# Mutating a nanobody against a Shewanella DUF2835 protein

The target is a DUF2835 family protein from Shewanella.

Target sequence: MQQSNQVFQFPLNISYEDFLPYYRGQVTKVEVVDLAGRTLWISARHFRPFFTRSGIKAYFEMVVDSQGNLIQLNKI

Starting nanobody, numbered sequentially along the chain: QVQLQESGGGLEQPGGSLRLSCATSGVFSRIKVQGWYRQAPGKQRELVATFFDDGRTTYADFVEGRFTISRDNAKNTVYLQMNGLRPEDTAVYYCHALVYDEDEDDDGVYWGQGTQVTVSS

Modelled complex:
């Protein structure tokens, strides 16, 4: 049984104002639904590098190990 | 506007091979990502392989080097060469494409209807 890494692809579309609580640490998790229909709660800190004056609007590919640790998060 | 048509599924023996095809047609802007998901009975759909517009490819760990995704740019067609098939590869395989228009608020994700792959146990 293969239980090592998992790959998720998902959109994120959050306005500048809506992301501010995450940027300021007031809310720690972002809820997304990936293309397979899985619901994920992802630490907002991983999205900070993608935050601009336009908020965050992109698709992402995320690789997670078997323990749930983020290995890679790329904008696609 | 975008249509995906899969083909190449079927019944195989363990260790056998199949080649899946996914032709993309219709009116679309830039295709950013094309790839394959699969869904076995009673399981969630899972990513198998991805082909990016810059030529990069990625694979789920369970592929273990047995599958290869490739693209014929002239035909807007991606292929999944499946070797070393195992009974656990039995699933419906879905082609997908992610289409972007620059400066659009909406992104488009498109799915084929799926092609059945069955590997005897």
């Amino acid at each position: 049984m293969q239980q090592s890494n998992q790959v998720f692809q998902f959109p994120l579309n959050i306005s500048y104002e809506d992301f501010l609580p995450y940027y300021r640490g007031q809310v720690t998790k972002v809820e997304v639904v990936d293309l397979a229909g899985r619901t994920l709660w992802i630490s907002a800190r991983h999205f900070r590098p993608f935050f601009t004056r336009s908020g965050i609007k992109a698709y992402f590919e995320m690789v997670v190990d078997s323990q749930g640790n983020l290995i890679q998060l790329n904008k696609i | 506007q975008v249509q995906l048509q899969e083909s190449g599924g079927g019944l195989e023996q363990p260790g056998g091979s199949l080649r899946l095809s996914c032709a993309t047609s219709g009116v679309f802007s830039r295709i950013k990502v094309q790839g394959w998901y699969r869904q076995a009975p009673g399981k969630q759909r899972e990513l198998v392989a991805t082909f990016f517009d810059d030529g990069r490819t990625t694979y789920a760990d369970f592929v273990e080097g047995r599958f290869t995704i490739s693209r014929d740019n002239a035909k807007n067609t991606v292929y999944l060469q499946m070797n070393g098939l195992r009974p656990e590869d039995t699933a419906v395989y879905y082609c997908h494409a992610l289409v972007y228009d620059e400066d659009e608020d909406d992104d488009g994700v498109y799915w084929g209807q799926g092609t059945q792959v069955t590997v005897s146990s």

All structures and outcomes described here are a model's predictions, and none has been checked by experiment.

## 1. D107Q

The first mutant, D107Q, comes out behind the starting design in the prediction. Binder D107 ends a run of seven acidic residues in CDR3, and glutamine removes one of those charges while staying polar. Neither version settles into a reliable pose on the target, so there are no contacts to explain the difference. The starting design remains the parent.

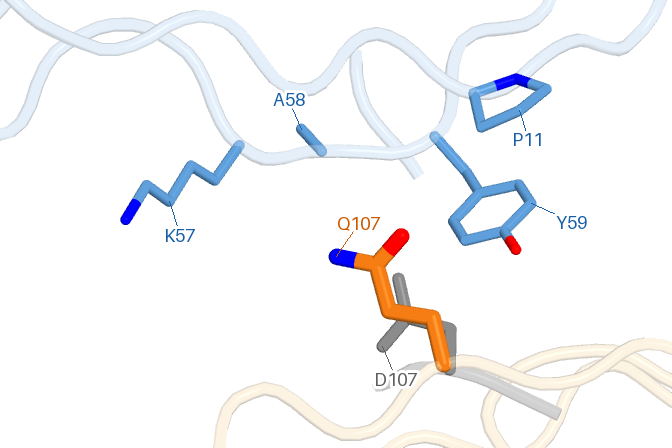
D107Q with target P11, K57, A58 and Y59, showing the old side chain in gray, the new one in orange and target residues in blue. These views use one predicted model apiece and draw its polar contacts as dashes; only those that persist from model to model count as bonds in the text.

## 2. D107E

With D107E, predicted binding is again weaker than the parent's. Glutamate keeps the negative charge and carries it one methylene farther from the backbone. The binder's placement is still uncertain, so all we learn is that a longer polar side chain, charged or neutral, does not help here.

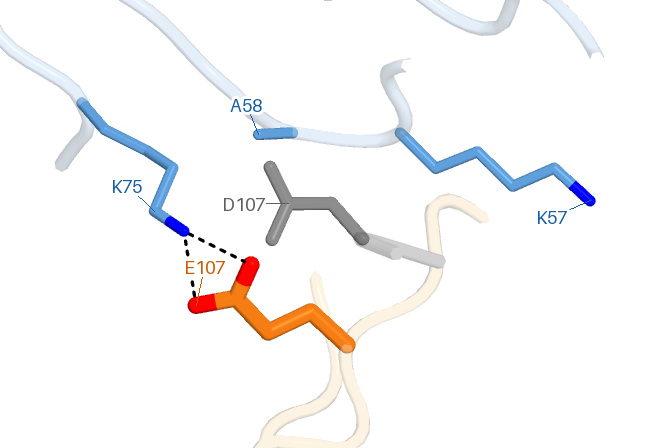
D107E with target K57, A58 and K75, the parent superimposed on the mutant's pose.

## 3. D105E/V109E

The double mutation D105E/V109E is expected to reduce affinity. It lengthens one acidic side chain in CDR3 and replaces a small hydrophobic residue near the end of the loop with yet another acid. With no dependable pose for parent or mutant, the loss cannot be traced to a contact or assigned to either mutation.

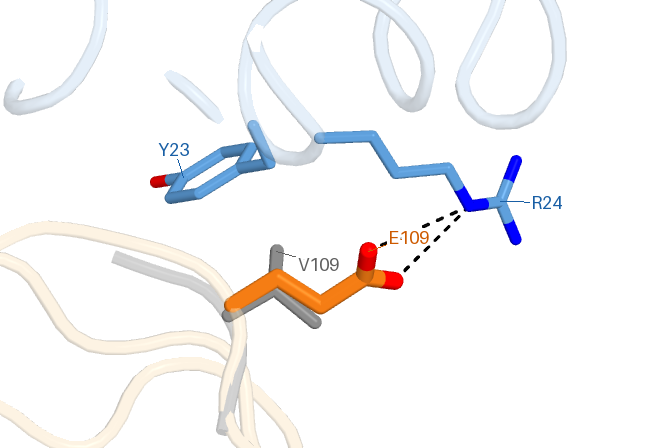
V109E with target Y23 and R24, the parent superimposed on the mutant's pose.

## 4. L98K

Predicted affinity is lower for L98K. This puts a flexible, positively charged side chain in place of a leucine early in CDR3. Losing hydrophobic surface may be the cost, but the model cannot place either binder with confidence, so that is only a guess.

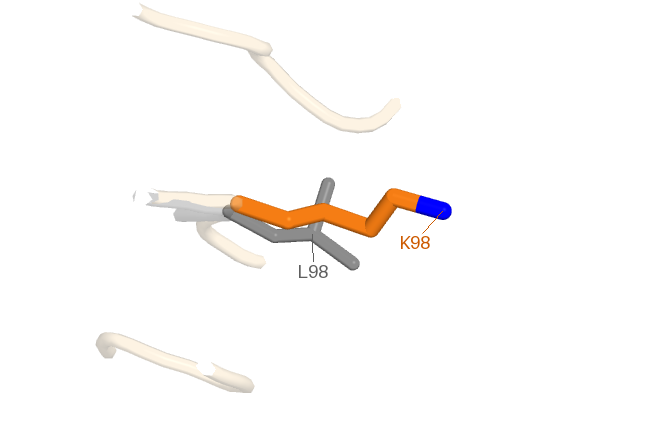
L98K, with the parent superimposed on the mutant's pose and no target residue near enough to draw.

## 5. V99I/D107T

V99I/D107T comes out ahead in the prediction and becomes the new parent. The nanobody now takes up a defined pose, in which its T107 rests against Y59 on a target strand. Binder I99, also in CDR3, makes no consistent contact with the target.

Threonine is short, neutral and branched, with a methyl group that can lie against an aromatic ring. That might explain why it suits a position where glutamine and glutamate do not. However, isoleucine could be shaping the loop from behind, and the two mutations are never separated, so the gain belongs to the pair.

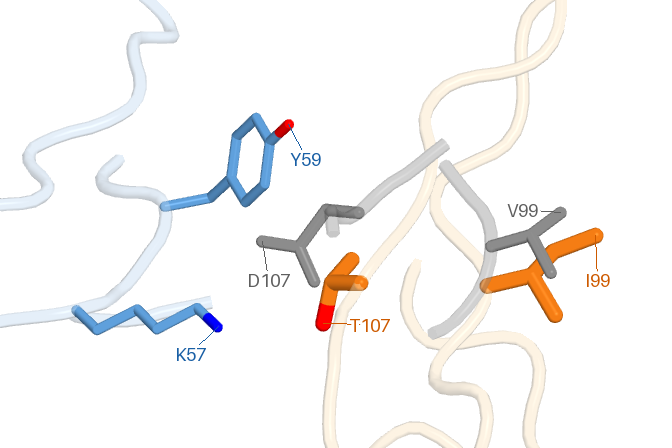
V99I/D107T with target K57 and Y59.

## 6. V109D

V109D makes predicted binding much weaker. In the parent, binder V109 lies against target Y59, the same ring that binder T107 touches, and with aspartate the defined pose disappears. A carboxylate is costly to take out of water and a poor replacement for valine's methyl groups, so this part of CDR3 probably needs to stay nonpolar. The earlier mutant containing V109E is consistent with that, although it carries a second mutation.

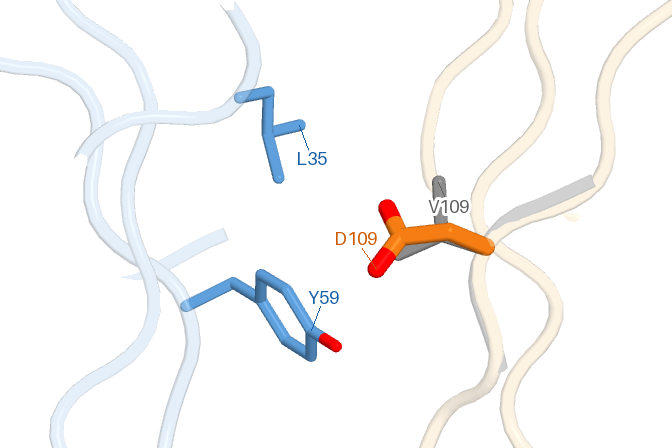
V109D with target L35 and Y59, the mutant superimposed on the parent's pose.

## 7. T58R

T58R leaves predicted affinity about where it is. The parent's T58, in CDR2, touches target E61 and hydrogen bonds to it. Arginine keeps the packing and forms a salt bridge with that glutamate, while also reaching target V7 and hydrogen bonding to target Q72.

Elsewhere, binder D61 loses its contact with target N5, and binder H96 loses a hydrogen bond to target Q9. The local gains and the more distant losses plausibly cancel, and the parent stays as it is.

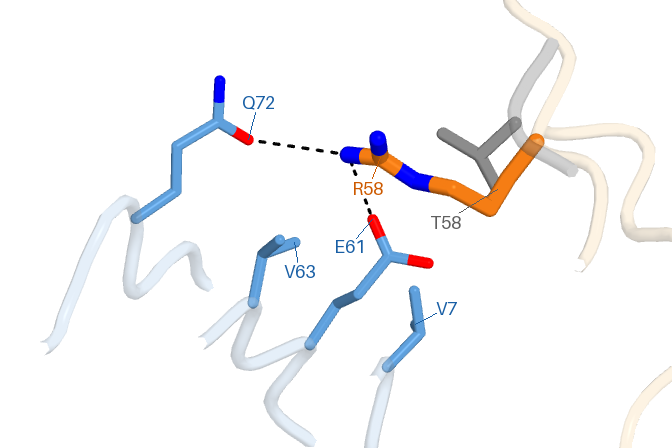
T58R with target V7, E61, V63 and Q72.

## 8. T50V

The T50V mutant falls far behind the parent in the prediction. Binder T50, in CDR2, hydrogen bonds to target Q9, and with valine there the model no longer finds a reliable pose. Valine has nearly the same shape as threonine, with a methyl in place of the hydroxyl, so the comparison is unusually clean. It suggests that the hydroxyl and its bond to the glutamine amide are what matter.

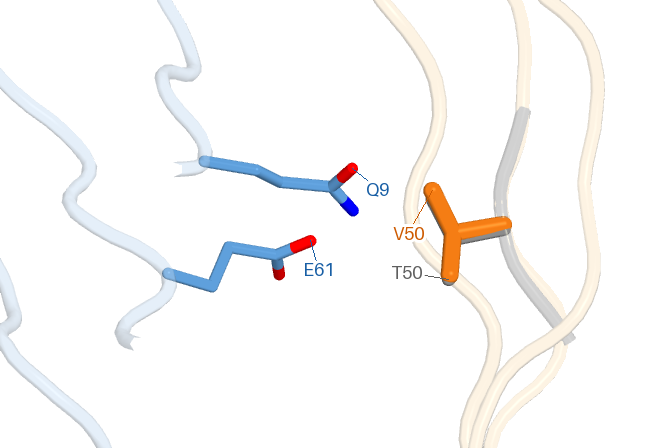
T50V with target Q9 and E61, the mutant superimposed on the parent's pose.

## 9. K32I

K32I is expected to reduce affinity. In the parent, this CDR1 lysine lies along I76, the last residue of the target chain, and hydrogen bonds to its backbone. The mutant has no well-defined placement. Isoleucine could offer hydrophobic contact, but it lacks lysine's reach and amino group, and losing that polar link is a likely reason for the drop.

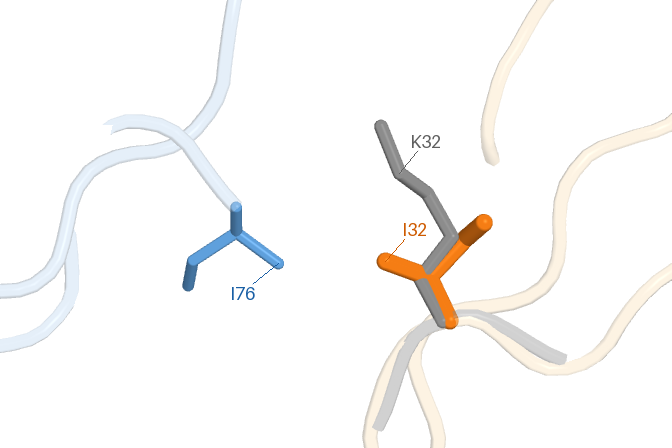
K32I with target I76, the mutant superimposed on the parent's pose.

## 10. L98F

Predicted binding is stronger with L98F, which joins V99I/D107T in the parent. Leucine at this CDR3 position touches target Y59 and I76. Phenylalanine keeps the contact with target Y59 and trades the one with I76 for target P11 and A58. Its broad, flat ring probably covers this nonpolar stretch of strand surface more fully, a reading that also fits the poor result with lysine.

The pose shifts as well. Binder V33 now meets target Y59 and I76, and binder F52 also reaches target I76. In exchange, binder K32 gives up its hydrogen bond and close packing with target I76, and binder L47 comes away from target V7. The benefit may therefore come partly from reseating the whole nanobody.

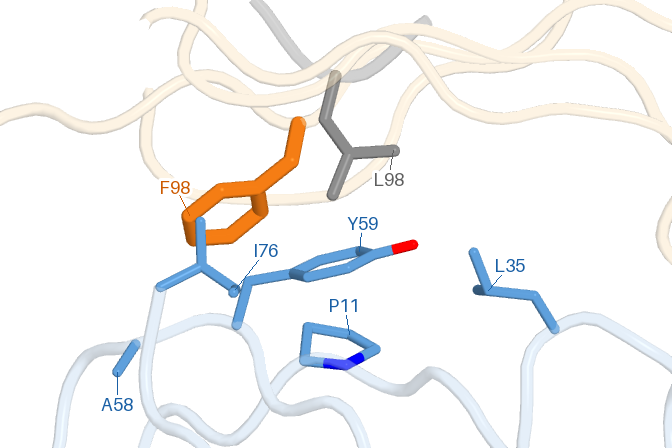
L98F with target P11, L35, A58, Y59 and I76.

## 11. D105H

Against the new parent, D105H has lower predicted affinity. Neither aspartate nor histidine at this CDR3 position holds a contact with the target, and the changes appear in neighboring residues. Binder E104 gains a salt bridge to target K57, but binder D101 loses its backbone hydrogen bond to that lysine, and binder F98 loses target P11. The aspartate may help set the loop's shape, and the new salt bridge apparently does not repay the disturbance.

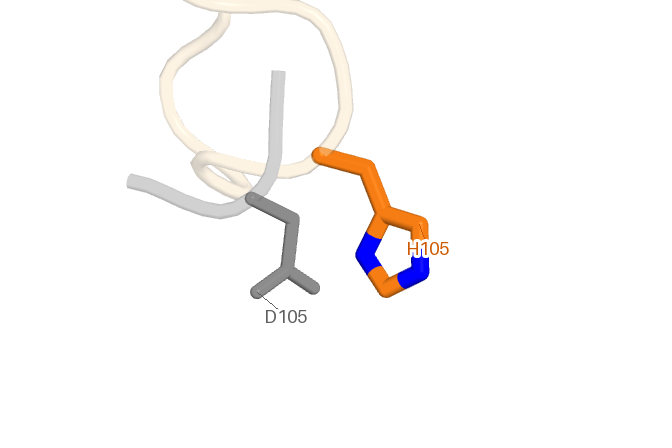
D105H, with no target residue close enough to be shown.

## 12. E104R

E104R comes out level with the parent in the prediction and is not kept. Binder E104 only grazes target K57, and arginine does the same. Reversing a charge beside a lysine might look risky, but this CDR3 side chain seems too loosely engaged for its sign to matter much.

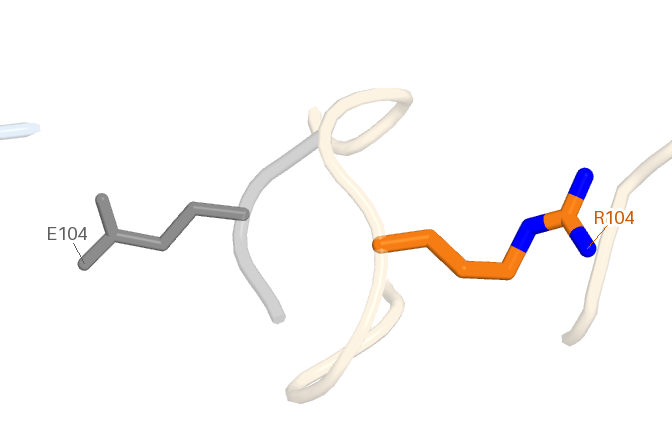
E104R, with the parent superimposed on the mutant's pose and no target residue near enough to draw.

## 13. Y100D

Y100D weakens predicted binding. The parent's CDR3 tyrosine lies against target K57, whereas aspartate makes no lasting contact despite its complementary charge. An aromatic ring can support the long hydrocarbon stem of a lysine, which a short carboxylate cannot do.

The losses spread along the loop. Binder H96 no longer hydrogen bonds to target Y59, binder F98 leaves target P11, and binder D101 loses its backbone hydrogen bond to target K57. The tyrosine thus appears to help seat CDR3 as a whole.

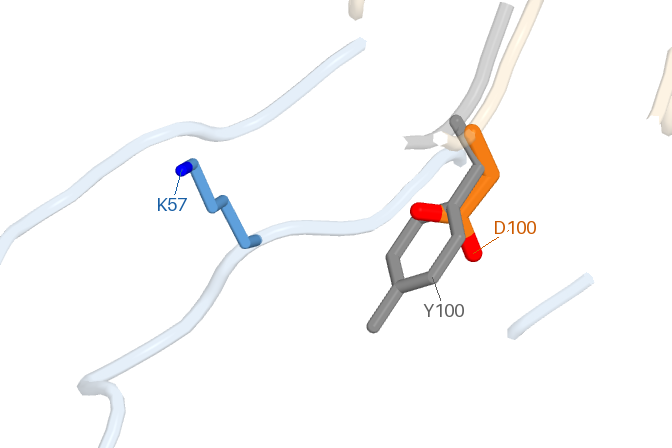
Y100D with target K57.

## 14. K32N/F98A

Predicted affinity is far lower for K32N/F98A. In the parent, binder K32 now only brushes target I76, while binder F98 covers target P11, A58 and Y59. The mutant cannot be placed reliably. Cutting the ring back to a methyl group is the more obvious suspect, since it removes much of the packing on that patch. Still, the mutations come together, and K32I is harmful in the earlier pose, so asparagine may contribute.

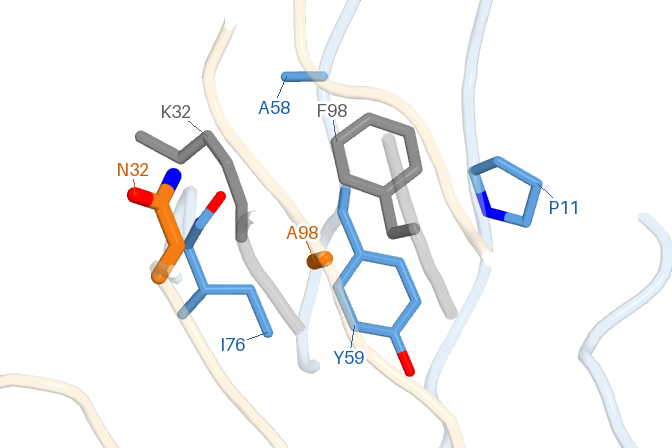
K32N/F98A with target P11, A58, Y59 and I76.

## 15. T58K

T58K comes out behind in the prediction. In the current parent, binder T58 makes only glancing contact with target E61, and lysine turns this into a salt bridge. That looks favorable, so the contacts do not explain the result. One possibility is that an exposed ion pair alone does not cover the cost of ordering and partly desolvating a flexible side chain.

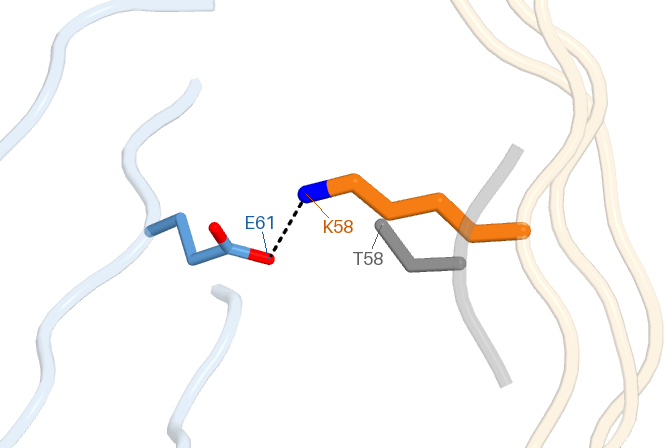
T58K with target E61.

## 16. T58R

T58R, now made in the parent carrying F98, is expected to enhance affinity and is carried forward. Where threonine hardly reaches target E61, arginine forms a salt bridge with it and also lies against target V7. Binder T50 adds packing on target Q9, and binder D61 gains a hydrogen bond to target S4.

Lysine makes the salt bridge too, so charge alone is unlikely to be the reason, and arginine's longer reach and added packing are better candidates. The same mutation is neutral in mutant 7, where contacts elsewhere are lost. The pose that comes with L98F seems to accommodate arginine without that penalty.

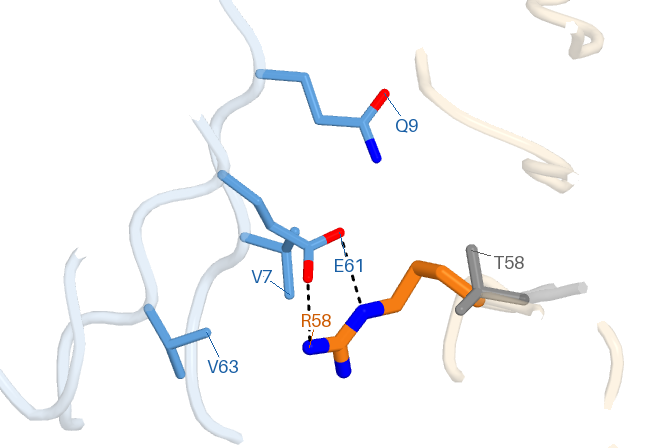
T58R with target V7, Q9, E61 and V63.

## 17. F98S/E102D

With F98S/E102D, predicted binding is much weaker. The parent's F98 sits on target P11, A58 and Y59, and its E102 makes a backbone hydrogen bond to target K57. The mutant has no trustworthy pose. Aspartate could in principle keep a backbone bond, whereas a small polar serine cannot stand in for a phenyl ring. This points to loss of the ring, as mutant 14 does, although neither isolates it.

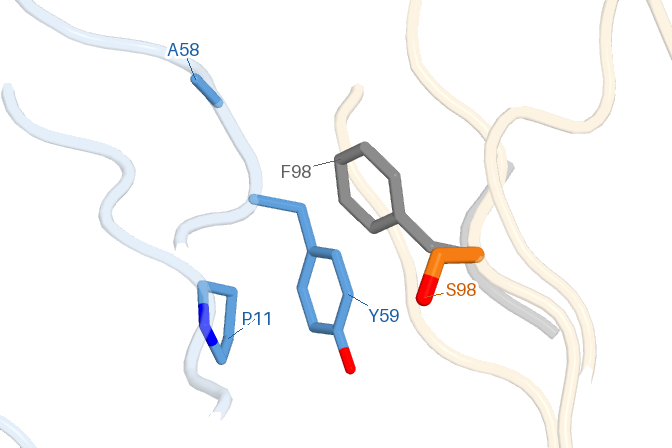
F98S with target P11, A58 and Y59.

## 18. Q34M/D105H

Q34M/D105H is expected to reduce affinity. Neither binder position, 34 in CDR1 or 105 in CDR3, keeps a contact with the target before or after mutation, so the effect looks indirect. Binder R58 gains packing on target E61, but binder T50 loses its packing on target Q9. Target K57 also loses both its contact with binder Y100 and its backbone hydrogen bond with binder D101. This mutant cannot tell us how the cost is divided between the two mutations.

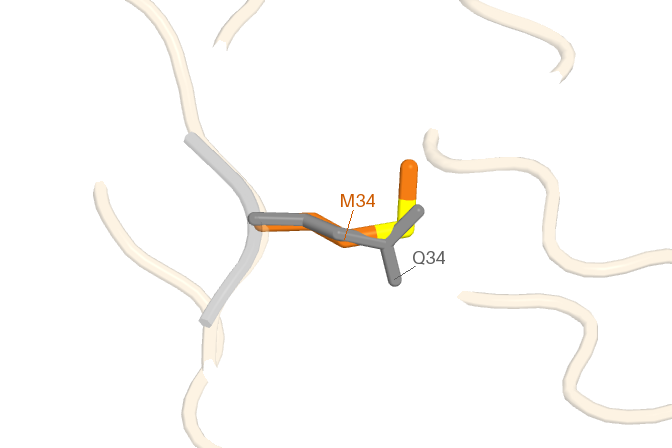
Q34M, with no target residue close enough to be shown.

## 19. D105H

D105H alone, in the parent carrying R58, again gives lower predicted affinity. Neither side chain engages the target steadily, and this time no change in contacts accounts for the drop. Histidine is thus unfavorable in two different parents and could explain the previous result without Q34M. An effect on the shape or charge of CDR3 is plausible but unproven.

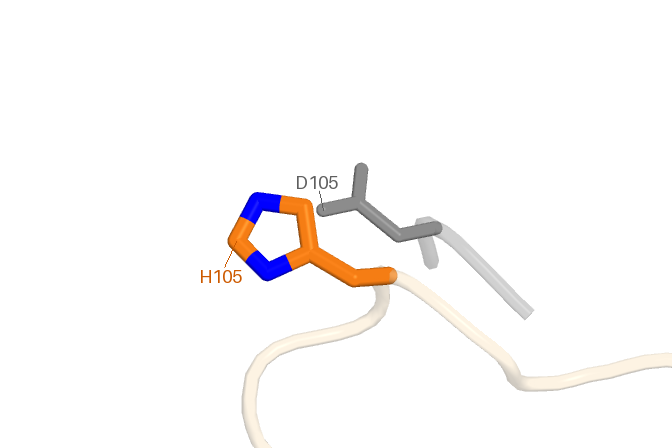
D105H in close-up, with no target residue near enough to draw.

## The final design and what the target favors

The best design is mutant 16, which carries T58R/L98F/V99I/D107T. It comes out far ahead of the starting nanobody in the prediction, and its interface is modelled with moderate confidence.

Final sequence: QVQLQESGGGLEQPGGSLRLSCATSGVFSRIKVQGWYRQAPGKQRELVATFFDDGRTRYADFVEGRFTISRDNAKNTVYLQMNGLRPEDTAVYYCHAFIYDEDEDDTGVYWGQGTQVTVSS

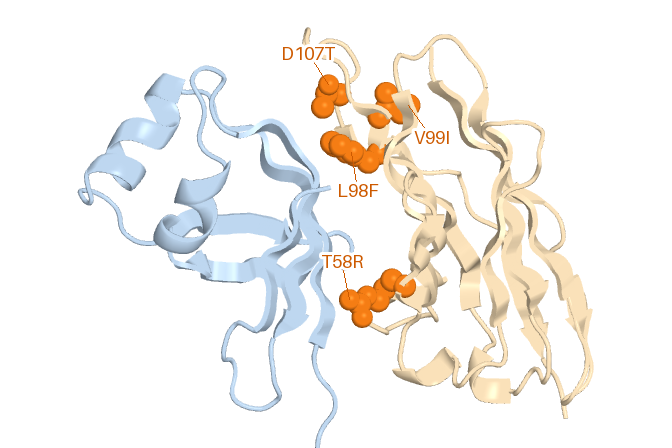
The whole final complex, with the target in pale blue, the binder in pale orange and the side chains of T58R/L98F/V99I/D107T as orange spheres.

The predictions favor a binder that covers the largely nonpolar surface around target P11, L35, A58 and Y59. That calls for an aromatic ring at binder position 98 and a hydrophobic residue such as valine at 109. Binder V33 and F52 extend the packing to target I76, and binder H96 hydrogen bonds to target Y59. The nanobody's framework also takes part, with its Y37, Q44, R45 and W111 gathered around the target loop at L35 and A36, though no mutant tests them.

Toward target V7, Q9 and E61, the preferences are more specific. Binder position 50 does better with threonine's hydroxyl facing target Q9. Once binder F98 is in place, position 58 does best with arginine, which both pairs with target E61 and leans on target V7.

Target K57 is held by CDR3, through packing from binder Y100, E104 and T107 and backbone hydrogen bonds with binder D101 and E102. Here the predictions favor keeping the aromatic ring at 100, while 104 tolerates either charge. Binder T107, which first meets target Y59 and ends beside this lysine, is favored together with I99.

The changes to avoid in the binder, on these predictions, are small or charged residues at 98, acids at 100 or 109, valine at 50, lysine at 58 and histidine at 105. Isoleucine at 32 is also unfavorable, at least in the earlier pose. A new salt bridge is not enough by itself to raise predicted affinity, and it appears to help only when the surrounding packing and hydrogen bonds survive.